The binder covers a patch of Glutaredoxin 1 from Halomonas where strands bearing several hydrophobic side chains meet helices bearing polar and charged ones. It is a nanobody, and it reaches this surface with two of its binding loops, CDR2 and CDR3.

Target sequence: MLLAKASQLRHNGRNFLLKAYYFKGALPMFVVIFGRMSCPFCVRAKQLADHLESTGKIEGYRYVDMPTEGVTKEDIAKTAGKPIHTVPQIFVDQQHIGGFTEFDHYVRNKQLLAS

Starting nanobody: QVQLVESGGGSVQAGGSLRLSCAASGNVSSISHFGWFRQAPGKEREGVAALDVRYRLAYYADSVKGRFTVSLDNAKNTVYLQMNSLKPEDTALYYCAARVGRAPLFSLEAEKYDYWGQGTQVTVSA

Residues are numbered sequentially along each chain, not by an antibody scheme. Every structure and outcome here reflects how a prediction model sees the interface, and none comes from an experiment. Each candidate is compared with the working design, the best so far, and replaces it only by improving on it.

What happens when CDR2 receives R54→S and L57→R together? The pair is predicted to diminish binding. In the starting design, R54 forms a salt bridge with target E69, while L57 rests against target F34, T79 and F91. The candidate cannot be placed reliably, but losing a charge pair and pushing a charge toward aromatic rings are both plausible costs.

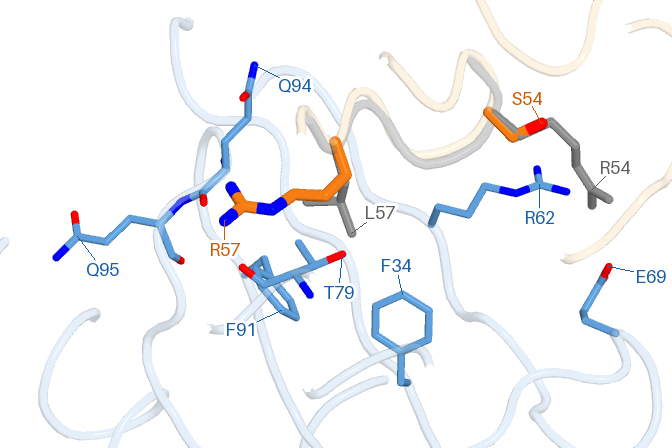
R54→S and L57→R overlaid on the earlier pose near target F34, E69 and F91, with old side chains gray, new ones orange and target residues blue. These views use one predicted model apiece and draw its polar contacts as dashes; some don't hold up in repeat predictions, and the text doesn't count them.

Does a larger side chain nearby in CDR2, A58→H, matter? Predicted binding is about unchanged, so alanine stays. Where alanine only grazes target T79 and Q94, histidine leans on Q94. Binder Y55 and R56 gain contacts while binder Y59 loses target K78, and these effects may cancel.

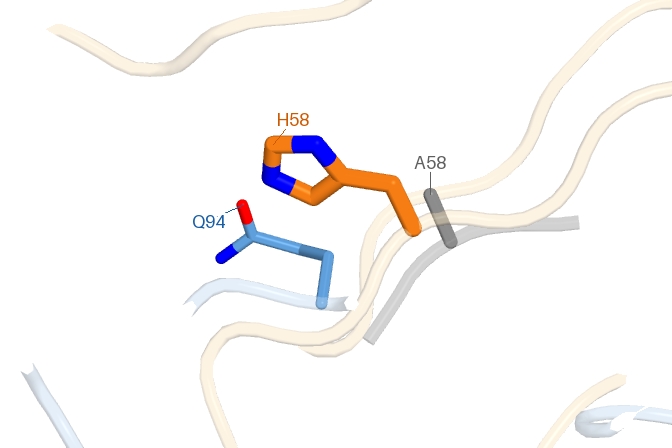
A58→H beside target Q94.

How does L57→F fare? It is expected to hurt. No dependable pose emerges, though the rigid ring may fit less well than leucine against target F34 and F91, even with both side chains being hydrophobic.

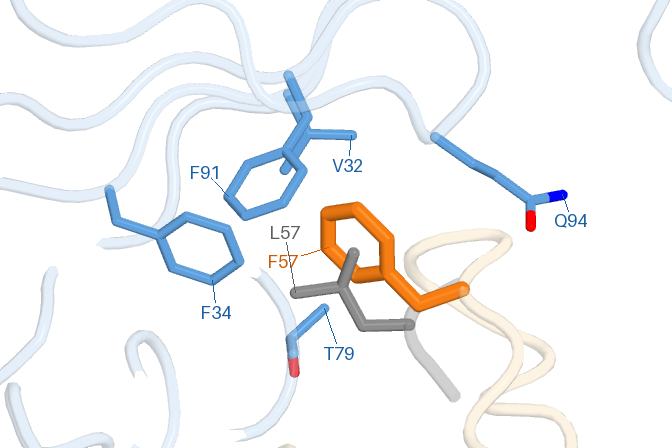
L57→F among target V32, F34, T79, F91 and Q94.

What about making a CDR2 arginine neutral with R54→N? The edit is predicted to diminish binding. Asparagine removes a positive charge close to target R62, but also gives up the salt bridge to target E69. The new pose is uncertain, yet the outcome suggests that the attraction outweighs the repulsion.

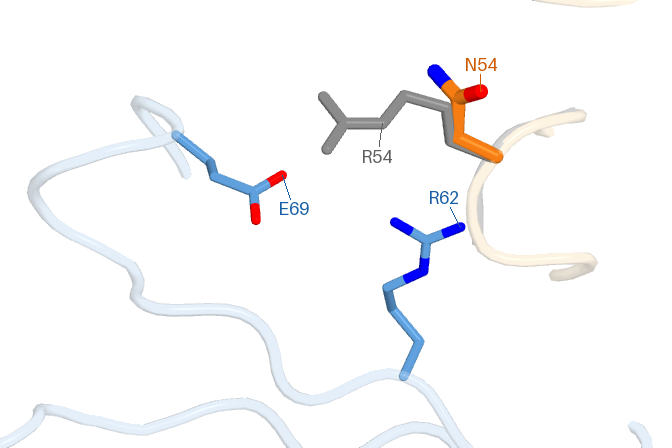
R54→N with target R62 and E69.

What does an aromatic ring do in CDR3, through L105→F? It is predicted to boost binding and enters the working design. Leucine touches target F34 and D75; phenylalanine keeps both and adds V71 and T79. Its broader face probably fills more of the space between the target's strand and helix.

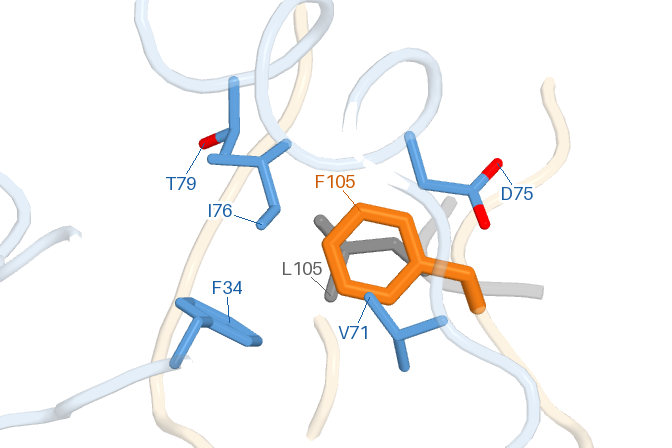
L105→F with target F34, V71, D75 and T79.

How does CDR2 respond to Y55→D with R56→W? This candidate is expected to hurt badly. Y55 lies against target V64 and hydrogen-bonds to E69, while R56 lies along target F30 and pairs with E59. Aspartate may repel target E69, and tryptophan cannot form a salt bridge, though no trustworthy pose confirms either explanation.

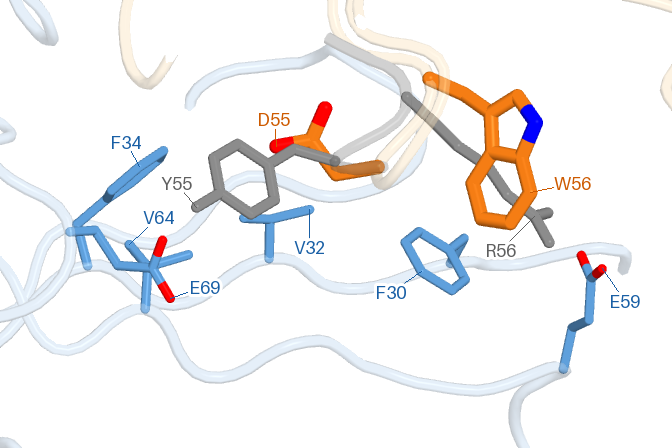
Y55→D and R56→W overlaid on the earlier pose near target F30, E59, V64 and E69.

What if that loop gains bulk through Y55→W and L57→F? Predicted binding diminishes sharply, and the placement is unclear. Tyrosine's hydroxyl disappears, as does the leucine now nestled against target V32, F34 and F91. Crowding is a reasonable guess, but tryptophan's share of the loss is unknown.

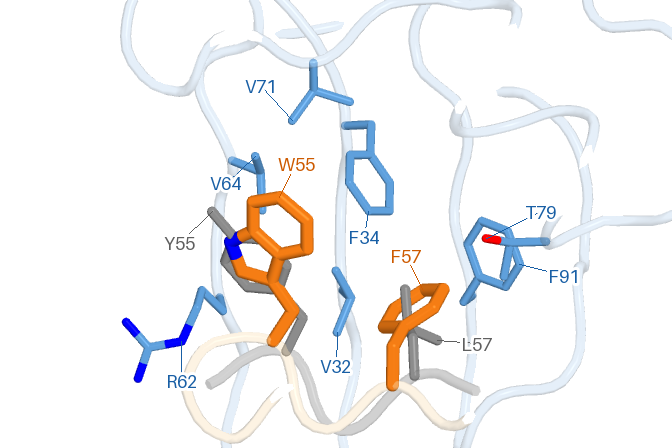
Y55→W and L57→F near target V32, F34, V64 and F91.

What comes of R56→K with Y59→D, both in CDR2? A large drop in binding is predicted, with no settled pose. Lysine keeps the charge but lacks arginine's flat end group, which may suit target F30 and E59. Aspartate could attract target K78, yet removes the ring that lies against it. Either edit could be responsible.

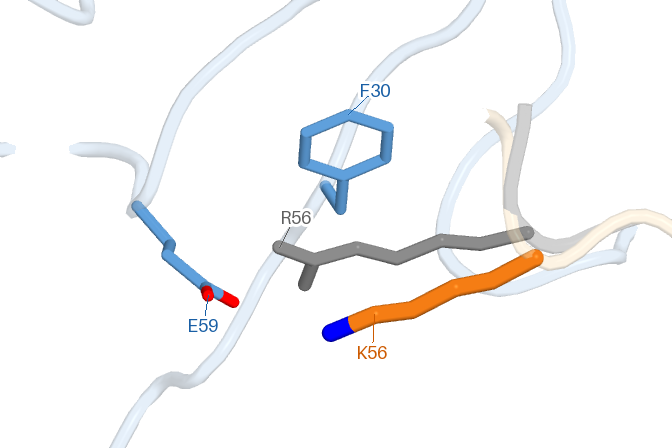
R56→K overlaid on the earlier pose beside target F30 and E59.

How does a smaller, branched side chain do in CDR2, as Y55→I? The edit is expected to help and is carried forward. Tyrosine's contacts with target V64 and E69 give way to isoleucine's with V32, F34 and R62. Compact hydrophobic packing on the strands seems worth more here than the lost hydrogen bond.

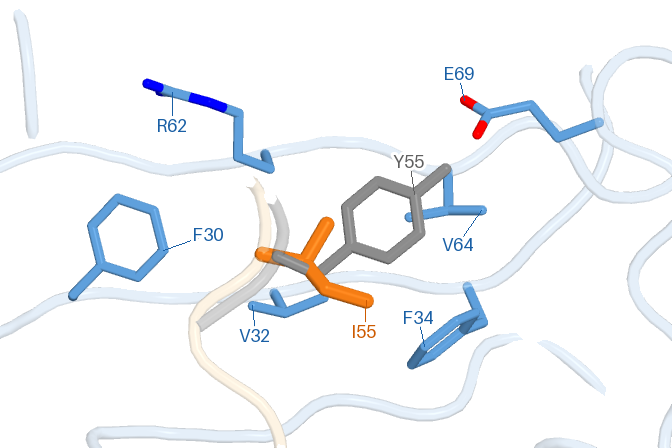
Y55→I with target V32, F34, R62, V64 and E69.

With I55 in place, what does L57→F do? It is again predicted to diminish binding. The ring keeps target V32, F34 and F91 and trades Q94 for T79, but the nanobody shifts and its I55 loses target V32. Making room for the ring apparently disturbs neighboring packing.

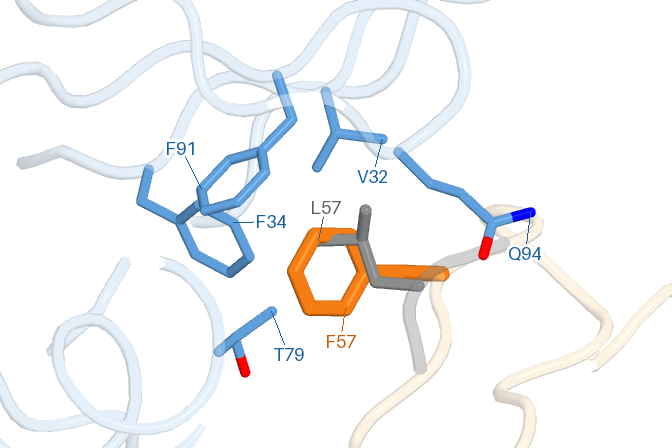
L57→F against target V32, F34, T79, F91 and Q94.

What follows from trimming CDR3 with F106→L? Expected binding stays about level, and the working design keeps phenylalanine. Leucine only brushes target T79, which the ring had rested on. As the pose shifts, binder F105 picks up that contact, perhaps compensating.

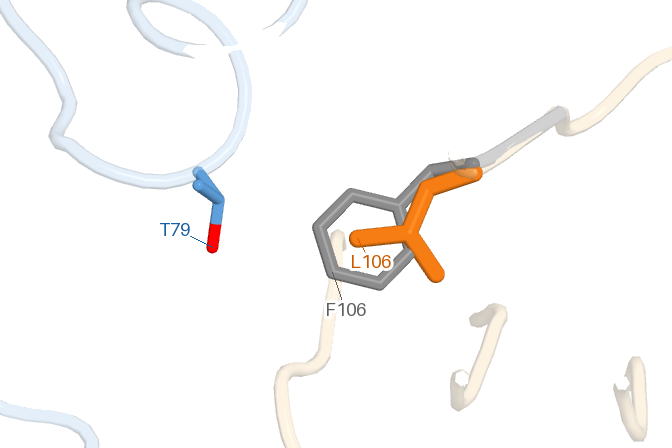
F106→L beside target T79, with the old binder overlaid on the new pose.

How about H33→L in CDR1 together with A58→T in CDR2? The pair is predicted to boost binding, and both edits are kept. Binder position 33 has no consistent target contact before or after. In a shifted pose, T58 gains a backbone hydrogen bond to target T79, and binder R56 gains one to target Q94. These bonds may explain the improvement, though neither edit can be credited alone.

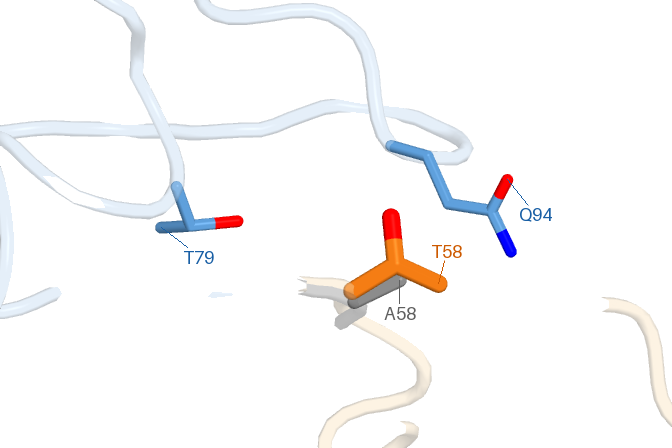
A58→T with target T79 and Q94.

What happens with R56→K and T58→Q in CDR2? Together they are expected to hurt greatly. The outgoing residues engage target F30, E59, T79 and Q94, and their replacements yield no reliable pose. Both candidates containing K56 fare poorly, hinting that charge alone is insufficient, but each carries a second edit.

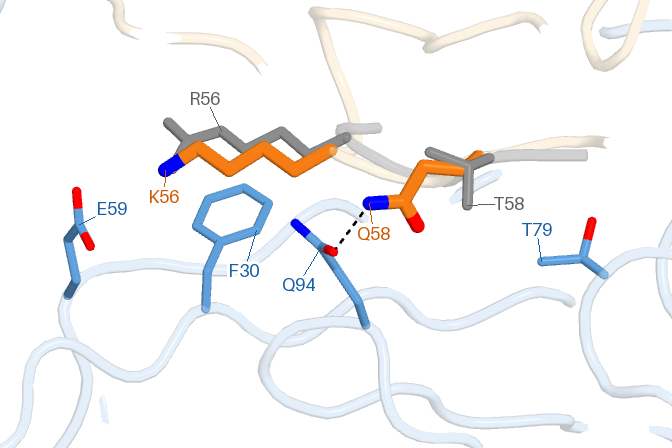
R56→K and T58→Q near target F30, E59, T79 and Q94.

Where do I55→L and L57→D lead? They are predicted to diminish binding steeply, leaving the pose unresolved. Both original CDR2 side chains cover target V32 and F34. Burying aspartate there would probably be costly, since it must shed water, and the altered branching at binder position 55 may also contribute.

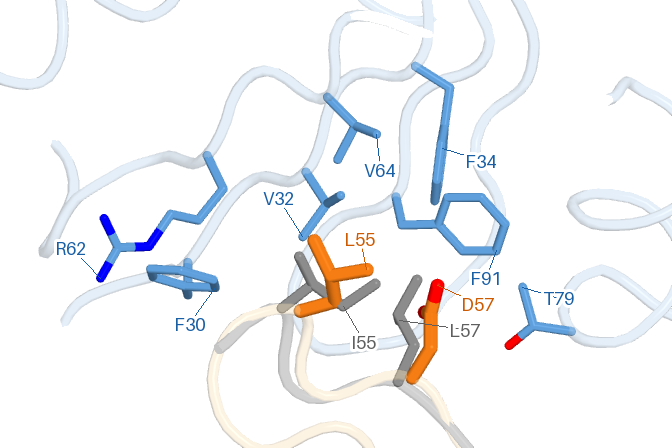
I55→L and L57→D overlaid on the earlier pose near target V32, F34 and F91.

How does CDR3 take F105→I? This edit is expected to hurt. Phenylalanine spans target F34, V71 and D75, whereas isoleucine reaches V64 and V71. Binder F106 takes over the lost partners, apparently without making up the difference. As with leucine earlier, a smaller aliphatic group seems to fill this site less well.

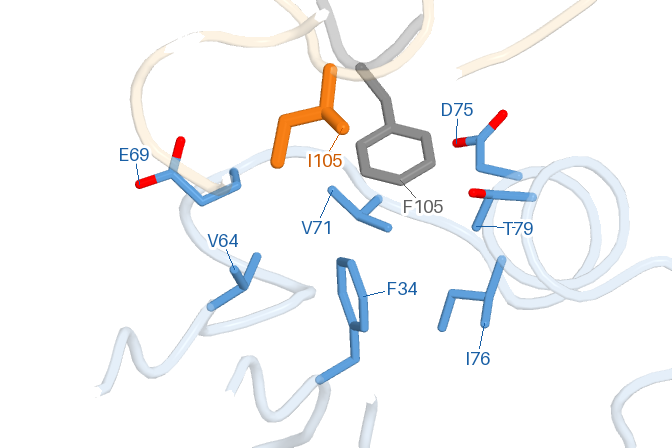
F105→I with target F34, V64, V71 and D75.

What about D52→E in CDR2 with A103→G in CDR3? They are predicted to boost binding greatly, and both join the working design. Neither position holds a steady target contact, before or after. Elsewhere, binder R54 settles against target R62 and binder L57 against target T79, while binder R56 nears the like charge of R62. The loops may be subtly reshaped, but the contacts do not explain so large a gain.

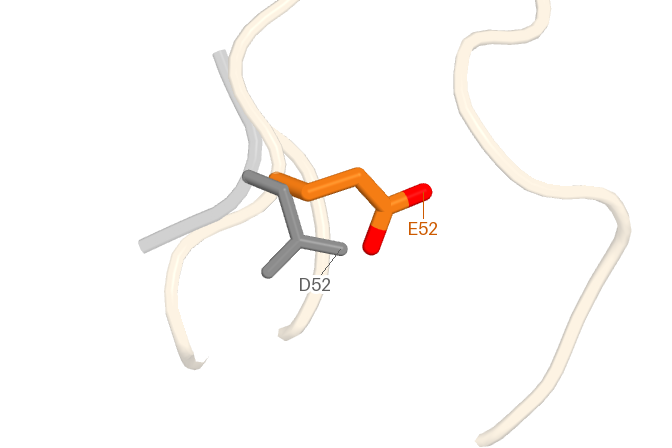
D52→E, with no target residue close enough to be drawn.

What results when R56→S accompanies L57→F? Predicted binding diminishes. The nanobody adopts a different pose, in which serine retains none of arginine's hold on target F30, E59 and Q94. The new ring meets target F30, V32 and R62, away from leucine's partners F34 and F91, so both CDR2 anchors appear disrupted.

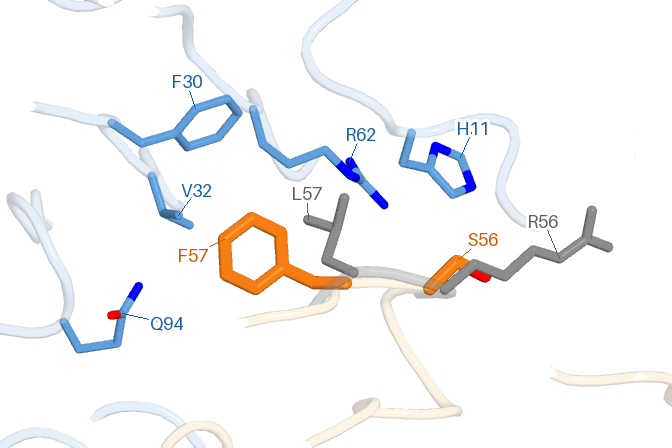
R56→S and L57→F near target F30, V32, R62 and Q94, with the old binder overlaid on the new pose.

How does a hydrophobic replacement, R54→L, perform? It is expected to hurt severely. Arginine lies against target R62 and pairs with E69; leucine, in a different pose, merely skims target E69, G70 and V71. Alongside the serine and asparagine candidates, this suggests that the salt bridge helps orient CDR2.

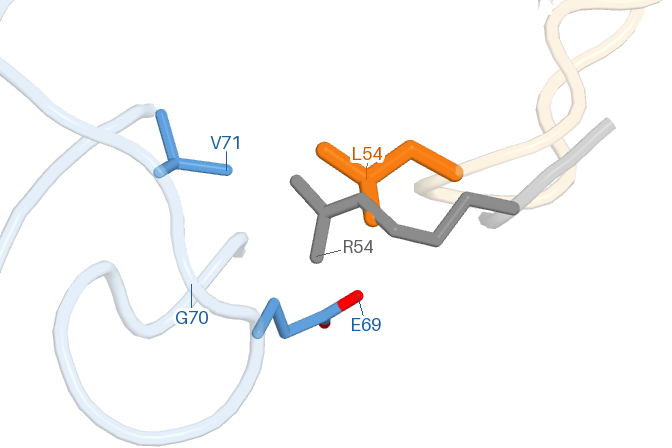
R54→L near target E69, G70 and V71, with the old binder overlaid on the new pose.

The best design overall carries H33→L, D52→E, Y55→I, A58→T, A103→G and L105→F. It is predicted to bind far better than the start, and its interface is modelled with confidence.

Final nanobody: QVQLVESGGGSVQAGGSLRLSCAASGNVSSISLFGWFRQAPGKEREGVAALEVRIRLTYYADSVKGRFTVSLDNAKNTVYLQMNSLKPEDTALYYCAARVGRGPFFSLEAEKYDYWGQGTQVTVSA

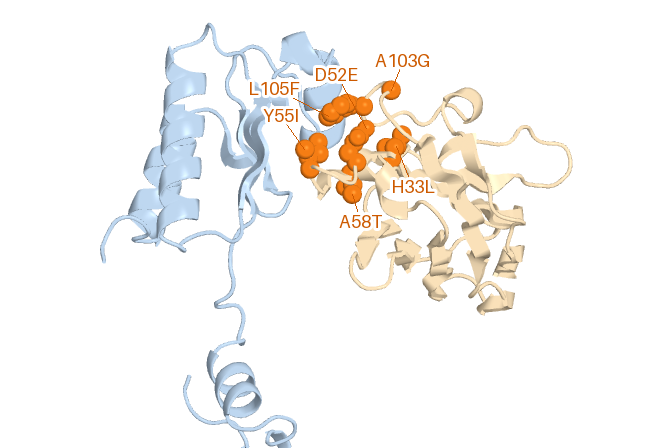
The whole final complex, with the target pale blue, the binder pale orange and side chains that differ from the start as orange spheres.

Against this target, the predictions favor a closely fitted hydrophobic center with charge pairs beside it. Binder positions 55 and 57 do best with isoleucine and leucine over target V32 and F34. Binder position 105 prefers an aromatic ring, reaching target F34, V64, V71 and D75. Arginines at binder positions 54 and 56 pair with target E69 and E59, respectively. Along the target helix bearing K78 and T79, binder T58 supplies a backbone hydrogen bond while Y59 and F106 add packing, with leucine tolerated at 106. The binder combinations L33 with T58 and E52 with G103 are favored as pairs, although only T58 steadily touches the target.

The predictions argue against removing either arginine, placing phenylalanine at binder position 57 or shrinking the ring at 105. They also disfavor charges at binder positions 55, 57 and 59, though that evidence comes only from combined edits, as does the evidence for keeping R56.